The target was a ribbon-helix-helix domain-containing protein from Alphaproteobacteria.

Target sequence: MSRERKHSLAIAGHRTSVSLEEPFWAALKVIAAQERRTLAALVADVDSHRGEANLSSALRLHVLAHYQRLAGRG

Starting nanobody, numbered sequentially along the chain: QVQLQESGGGLVQPGGSLRLSCAASGSSISTYVNGWYRQAPGKQRELVAAIDPIGFTEYADSVKGRFTISRDNAKNTVYLQMNSLKPEDTAVYYCTALDIDKDSFYWGQGTQVTVSS

Backbone model:
């Protein structure tokens, strides 16, 4: 099946393109809705805290860490 | 190795209902993020619905109020209840599972839904 797919977002006045697998992107949407914020706001927050990691990797880690923490596996 | 098998597709009249099932084998889906996608001919695949391990859901705007995603962990199965179907819902529907423990994801082979009078 398809791997990464490009997603375009406006973040802090810049257009950003993120390459991320659809299941991870869907998980980000669920997290954003759960936290009552937009997907763009969630991605911007991850982007601002990623340091030198590329954004796609930071987003995957965010999804995994979020759910591992909820499951008590952190 | 996790395998996903969709079922429940078919031909239905506008306004009708269908329930899609996605049976998983090879691992429990209790810690997965599951989704349903659809792809109509000549169109890009789009997310229809997603459900996370604790039950939070997200839907495409075009299906809100008509479609419901759910999961039965005991049956290791994800469902998509589709009500008030429209011709625009005609597509191949795919289920997905994201395994948060193993950084892995899986796709089913798809099931055809056709809404036509």
């Amino acid at each position: 099946m398809s791997r990464e797919r490009k997603h375009s977002l406006a973040i802090a006045g810049h257009r950003t393109s993120v390459s991320l697998e659809e299941p991870f992107w869907a998980a980000l949407k669920v997290i954003a809705a759960q936290e009552r914020r937009t997907l763009a706001a969630l991605v911007a927050d991850v982007d601002s805290h990623r340091g030198e990691a590329n954004l796609s990797s930071a987003l995957r880690l965010h999804v995994l860490a979020h759910y591992q923490r909820l499951a008590g596996r952190g | 190795q996790v395998q996903l098998q969709e079922s429940g597709g078919g031909l239905v009249q506008p306004g009708g209902s269908l329930r899609l099932s996605c049976a998983a084998s090879g691992s429990s889906i209790s810690t997965y993020v599951n989704g349903w996608y659809r792809q109509a001919p000549g169109k890009q695949r789009e997310l229809v619905a997603a459900i996370d391990p604790i039950g939070f859901t997200e839907y495409a705007d075009s299906v809100k109020g008509r479609f419901t995603i759910s999961r039965d962990n005991a049956k290791n199965t994800v469902y998509l209840q589709m009500n008030s179907l429209k011709p625009e819902d005609t597509a191949v529907y795919y289920c997905t599972a994201l395994d948060i423990d193993k950084d892995s994801f899986y796709w089913g082979q798809g099931t055809q839904v056709t809404v036509s009078s």

Every effect described here rests on a prediction of the interface, so structures and outcomes alike were computed, not measured.

The first round made the substitutions A50L/P53I in CDR2, and predicted affinity was far lower. Ala50 had only grazed the target's Ala26 and Val30, while Pro53 had rested against its Tyr67. The variant could not be placed reliably, so crowding at position 50 and the loss of proline's rigidity remained only possibilities. The starting design stayed as the template, the best so far.

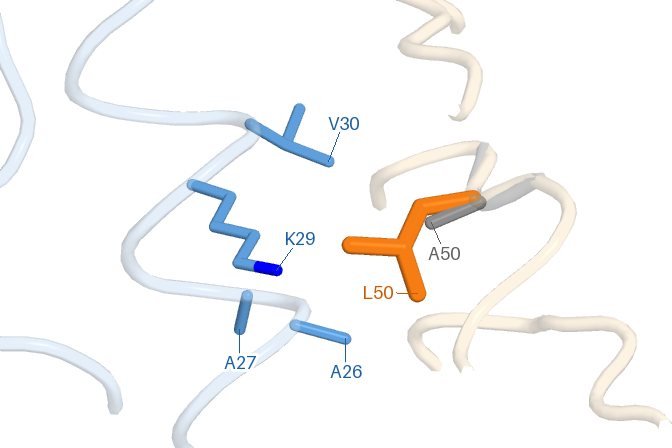
A50L overlaid on the earlier pose near target Ala26 and Val30, with the old side chain gray, the new one orange and target residues blue. Here and below, any dashes link polar atoms that lie close in one sampled model; the discussion ignores those that don't recur across predictions.

Round two tried L98N/D103G in CDR3 and gave a much poorer predicted binder. Leu98 had covered the target's Pro23 and Phe24, and Asp103 had touched its Leu64. No dependable complex emerged. Asparagine may have been too polar for that hydrophobic patch, or glycine may have loosened the loop.

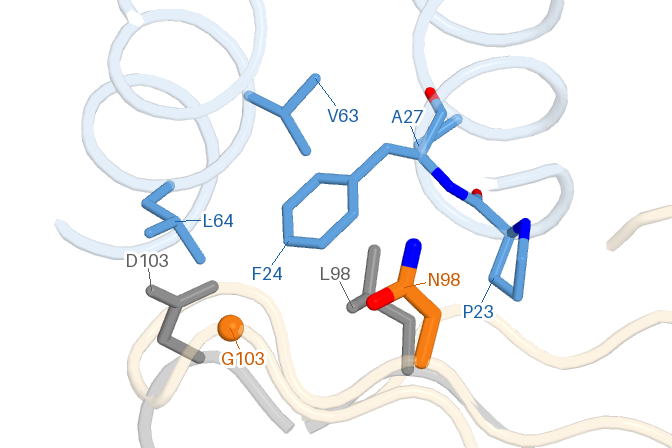
L98N/D103G overlaid on the earlier pose, near target Pro23, Phe24 and Leu64.

With E58V/I100F, in round three, predicted affinity was higher. In CDR2, Val58 touched the target's Lys29 and Val30 as glutamate had, but without a charge. In CDR3, Ile100 had lain against the target's Tyr67. Phe100 extended that contact to Leu64 and Gln68, keeping its backbone hydrogen bond to Gln68. The ring plausibly covered this helix more fully, although either substitution could have contributed. Both entered the template.

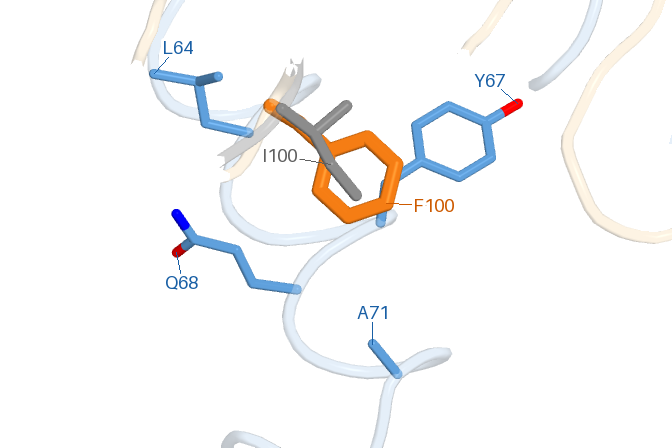
I100F beside target Leu64, Tyr67 and Gln68.

Round four, F56T/F105W, left predicted affinity essentially unchanged. In CDR2, Phe56 had leaned on the target's Gln34, whereas threonine hydrogen-bonded to it and also reached Val30. In CDR3, Trp105 met the same target residues as phenylalanine: Glu21, Pro23 and Phe24. Either both positions were tolerant or their effects cancelled, and neither substitution was kept.

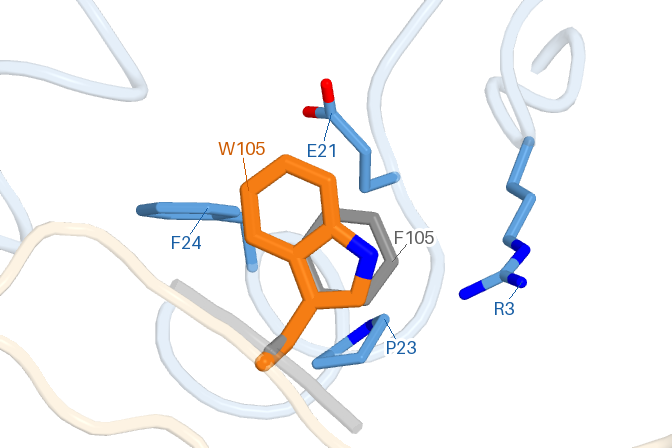
F105W with target Glu21, Pro23 and Phe24.

In round five, V33L/A50V outperformed the template in silico. In CDR1, Val33 had touched the target's Ala27 and Tyr67, while leucine lay over Ala26 and Ala27. Val50 made firm contact with the target's Val30, which alanine had only brushed. The binder's Phe100 gained Val63 but lost side-chain contact with Gln68, and its Val58 left Lys29. Modestly larger aliphatic groups probably filled the space above the helix's small side chains. The pair was carried forward.

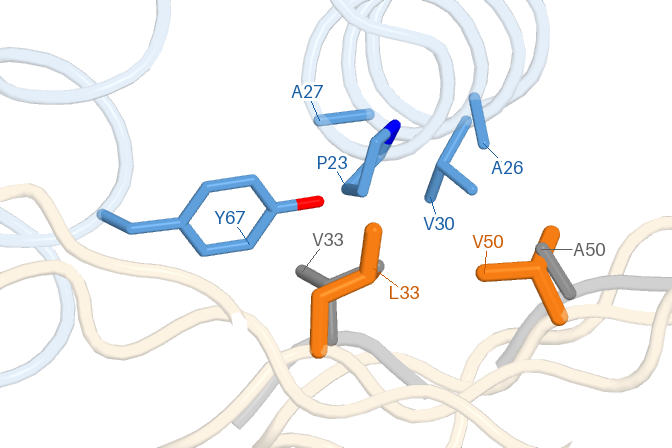
V33L/A50V facing target Ala26, Ala27, Val30 and Tyr67.

L33D/V58A followed in round six, and predicted affinity fell steeply. Leu33 had covered the target's Ala26 and Ala27, and Val58 its Val30. The variant's position was too uncertain to read new contacts. Burying a carboxylate against two alanines would probably be costly, and the shortened side chain at 58 may have added to the loss.

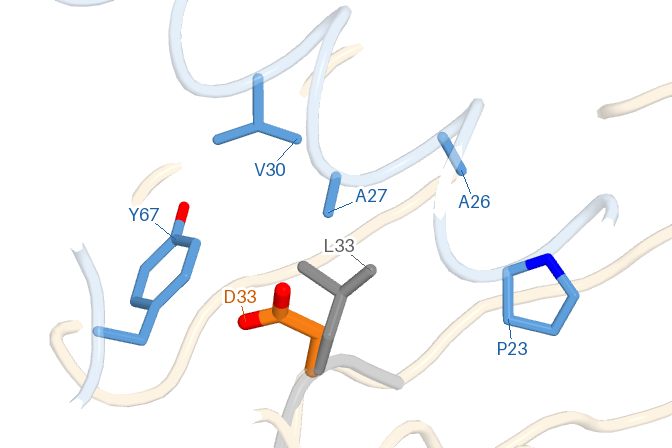
L33D overlaid on the earlier pose, near target Ala26 and Ala27.

Round seven introduced L98W/D101Y, which underperformed the template by a wide margin in silico. Trp98 retained leucine's contacts with the target's Pro23 and Phe24 and added Val63. In CDR3, Asp101 had formed a salt bridge with the target's Arg73, but tyrosine found no lasting partner. The binder's framework suffered too: Tyr37 lost its hydrogen bond to the Glu22 backbone, Arg45 its salt bridge to Glu22, and Gln44 its nonpolar contact with Arg5. The bulky indole may have pushed the framework away.

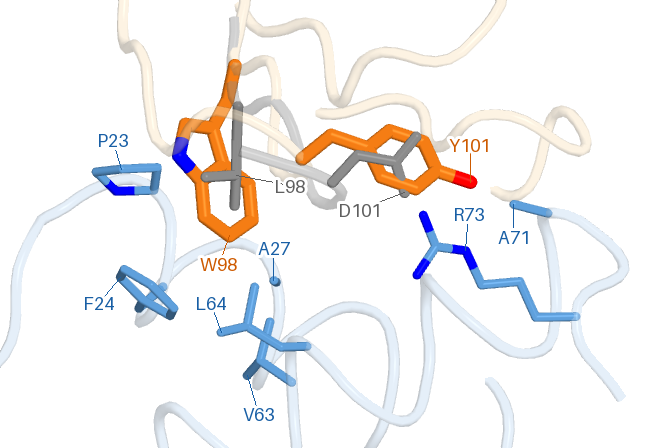
L98W/D101Y with target Pro23, Phe24, Val63 and Arg73.

Round eight's V50W/I54Q, both in CDR2, made a far poorer predicted binder. Val50 had sat against the target's Val30, while Ile54 had only skimmed its Gln34. No trustworthy arrangement was found. Tryptophan was probably too large for a space that accommodated valine, though the glutamine's effect could not be separated.

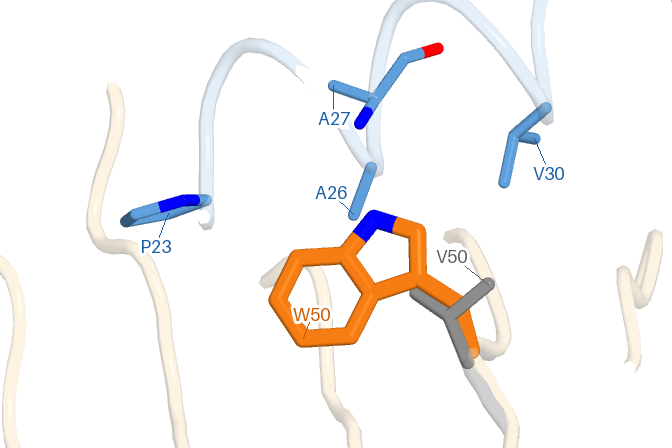
V50W near target Ala26, Ala27 and Val30.

For F100Y/F105D, in round nine, predicted affinity was much lower. The binder shifted on the target. Phe100 had engaged the target's Val63, Leu64 and Tyr67, but Tyr100 only brushed Tyr67. Asp105 kept none of phenylalanine's contacts with the target's Glu21, Pro23 and Phe24. A negative charge would be expected to suit neither those nonpolar rings nor the neighbouring glutamate, and may have helped displace the loop.

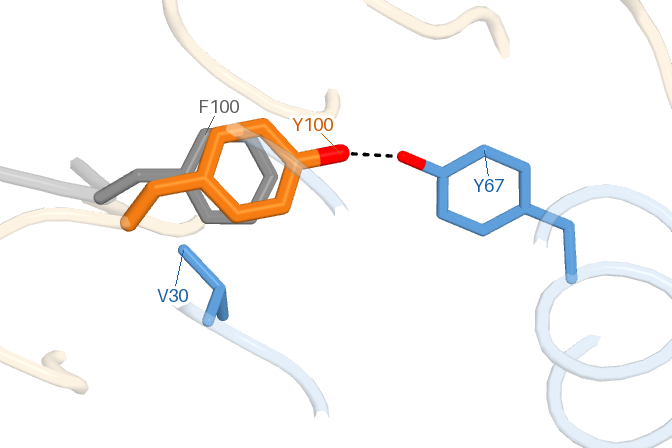
F100Y near target Val30 and Tyr67, with the old binder overlaid on the new pose.

Round ten tested D52T/D101T, and it heavily underperformed in silico. In CDR2, Asp52 had touched the target's Val30 and Tyr67 and hydrogen-bonded to Gln34 and Tyr67. Asp101 had paired with the target's Arg73. The variant had no credible modelled placement. Threonine could not preserve the salt bridge and probably could not reproduce both hydrogen bonds, but which loss mattered more was unclear.

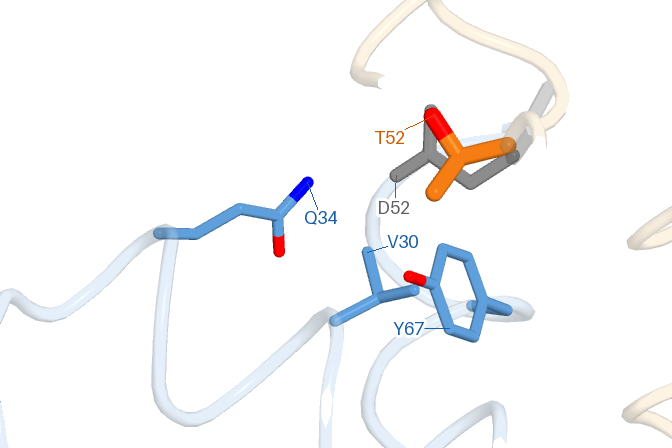
D52T overlaid on the earlier pose, near target Val30, Gln34 and Tyr67.

F56S/L98F, in round eleven, was a poorer predicted binder. Phe56 had by now spanned the target's Val30, Ala33 and Gln34, whereas serine met only Gln34, adding a hydrogen bond. Phe98 touched the target's Pro23 and Phe24 as leucine had, yet the three framework contacts lost in round seven disappeared again. Since a small polar residue at 56 had seemed tolerable in round four, the ring at 98 was the likelier cause.

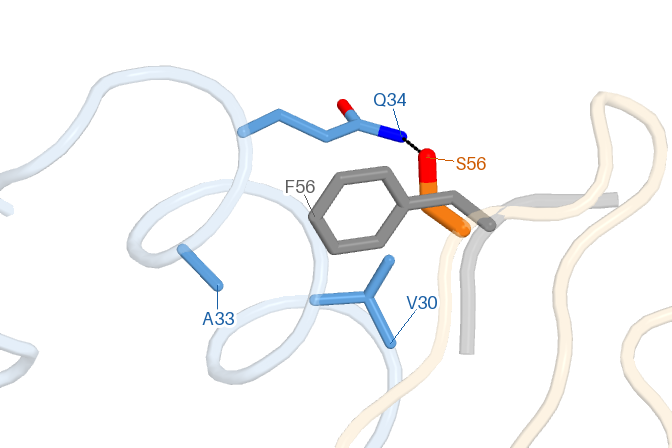
F56S beside target Val30, Ala33 and Gln34.

Round twelve combined V50L/D101W, and predicted affinity dropped sharply. Leu50 added the target's Ala26 to valine's contact with Val30, but the binder's Leu33 and Leu47 both lost Ala26. This suggested that the longer side chain crowded out its neighbours, consistent with round one. Trp101 also exchanged the salt bridge to the target's Arg73 for a contact with Gln68, offering another explanation.

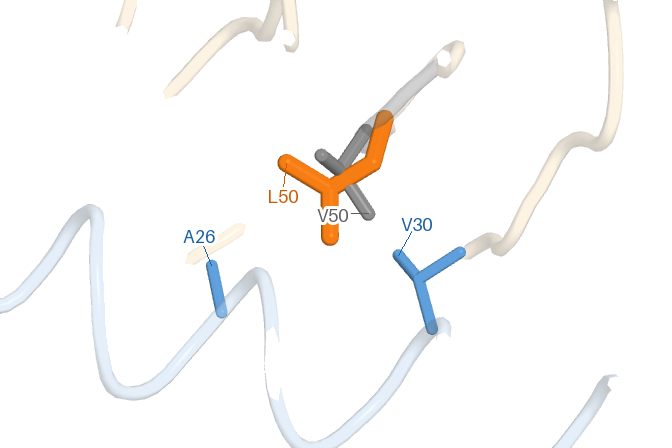
V50L against target Ala26 and Val30.

In round thirteen, L33I/L98F greatly underperformed the template in silico. Ile33 traded the target's Ala26 for Tyr67 while keeping Ala27, reproducing the contacts of the original valine, which is also beta-branched. Phe98 still lay on the target's Pro23 and Phe24, but the framework loosened: Tyr37 lost its hydrogen bond to Glu22, and Gln44 and Arg45 each lost a contact with Arg5. This again pointed to excess bulk at 98, perhaps compounded by a poorer fit at 33.

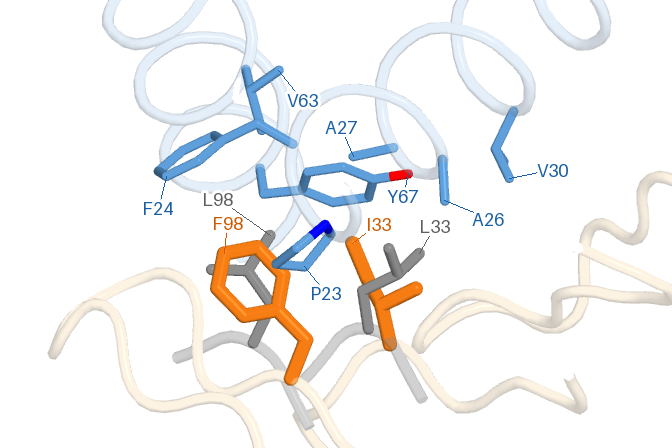
L33I/L98F with target Pro23, Phe24, Ala26, Ala27 and Tyr67.

Round fourteen, I54E/F100Y, produced a much poorer predicted binder. Glu54 was as peripheral as isoleucine, merely grazing the target's Gln34 and Leu70. Tyr100 preserved phenylalanine's contacts with the target's Val63, Leu64 and Tyr67, and the backbone hydrogen bond to Gln68. Only the binder's Leu33 lost a partner, Ala26, so the contacts did not explain so large a fall. A buried hydroxyl at 100 was one possibility, compatible with round nine.

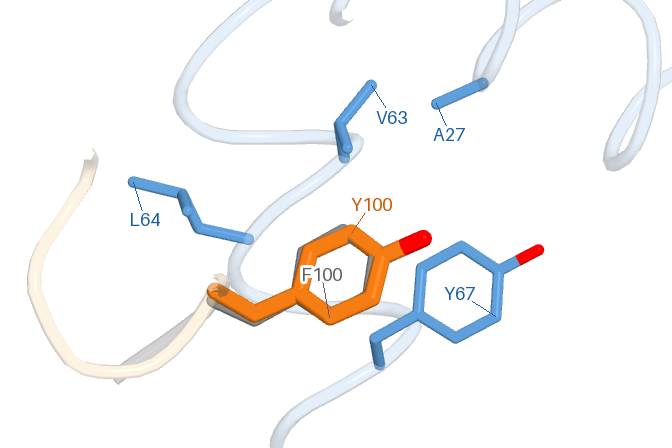
F100Y beside target Val63, Leu64 and Tyr67.

With P53F/D103A, in round fifteen, predicted affinity rose. Proline had touched only the target's Tyr67, while Phe53 stretched along that helix to Leu70 and Ala71. Ala103 kept aspartate's contact with the target's Leu64 without the charge. The binder's Val50 gained Ala26, though its Phe56 let go of Val30 and Ala33. Wider hydrophobic coverage and less charge beside a leucine could both have helped, and the pair joined the template.

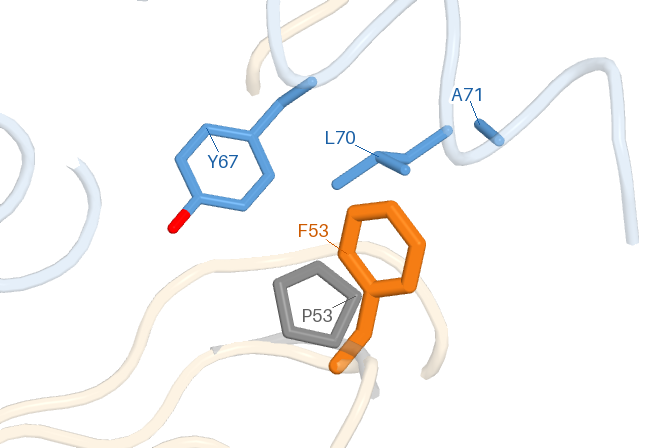
P53F alongside target Tyr67, Leu70 and Ala71.

Round sixteen brought L98Y/A103S, and predicted affinity was far lower. Tyr98 kept leucine's contacts with the target's Pro23 and Phe24, but Ser103 did not hold alanine's contact with Leu64. The binder's Tyr37 and Arg45 lost their polar bonds to Glu22, and Val50 lost Ala26. Every aromatic residue tried at 98 had thus coincided with a weakened framework contact, suggesting that a ring did not fit there.

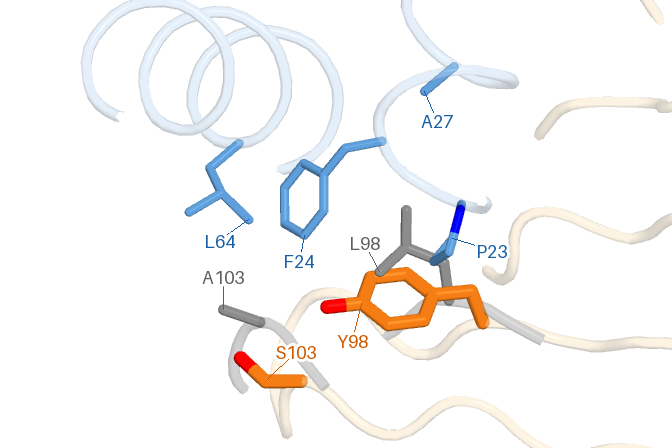
L98Y/A103S near target Pro23, Phe24 and Leu64.

The best design overall came from round fifteen and carried V33L/A50V/P53F/E58V/I100F/D103A. It was a far better predicted binder than the starting nanobody, with a confidently modelled interface.

Final sequence: QVQLQESGGGLVQPGGSLRLSCAASGSSISTYLNGWYRQAPGKQRELVAVIDFIGFTVYADSVKGRFTISRDNAKNTVYLQMNSLKPEDTAVYYCTALDFDKASFYWGQGTQVTVSS

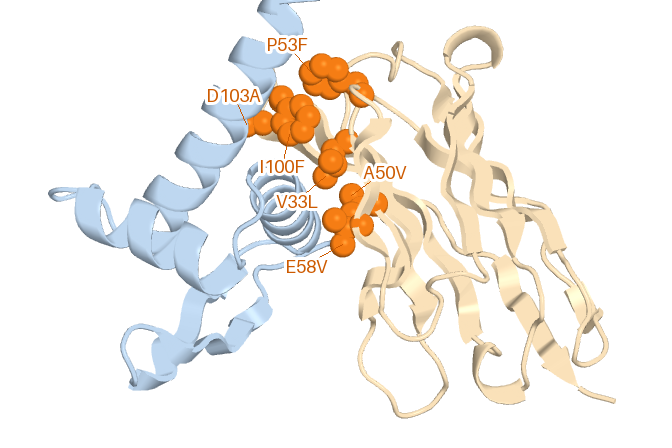
The whole final complex, with the target pale blue, the binder pale orange and side chains that differ from the start as orange spheres.

Taken together, the predictions favored hydrophobic coverage of two target helices, though paired substitutions left each position's share uncertain. On the helix running from Glu22 to Gln34, they favored moderately sized aliphatic side chains from the binder: Leu98 on Pro23 and Phe24, Leu33 on Ala26 and Ala27, Leu47 on Ala26, and Val50 and Val58 on Val30. An aromatic residue at 105 completed the cover over Pro23 and Phe24. The helix from Val63 to Ala71 accepted larger groups, with binder Phe100 and Phe53 both meeting Tyr67 and a small, nonpolar Ala103 beside Leu64. Position 56 appeared more tolerant.

The favored designs also preserved polar anchors: binder Tyr37 and Arg45 on Glu22, Gln44 and Arg45 on Arg5, Asp52 on Gln34 and Tyr67, and the backbone of residue 100 on Gln68. Asp101 seemed worth keeping, as every variant replacing it fared worse, although its salt bridge to the target's Arg73 was not among the final contacts.

The predictions argued against rings or asparagine at binder position 98, anything larger than valine at 50, aspartate at 33 or 105, tyrosine at 100, and glycine or serine at 103. Extra bulk was associated with higher predicted affinity where it extended the contact surface while leaving the framework's hold on the target's Glu22 and Arg5 intact.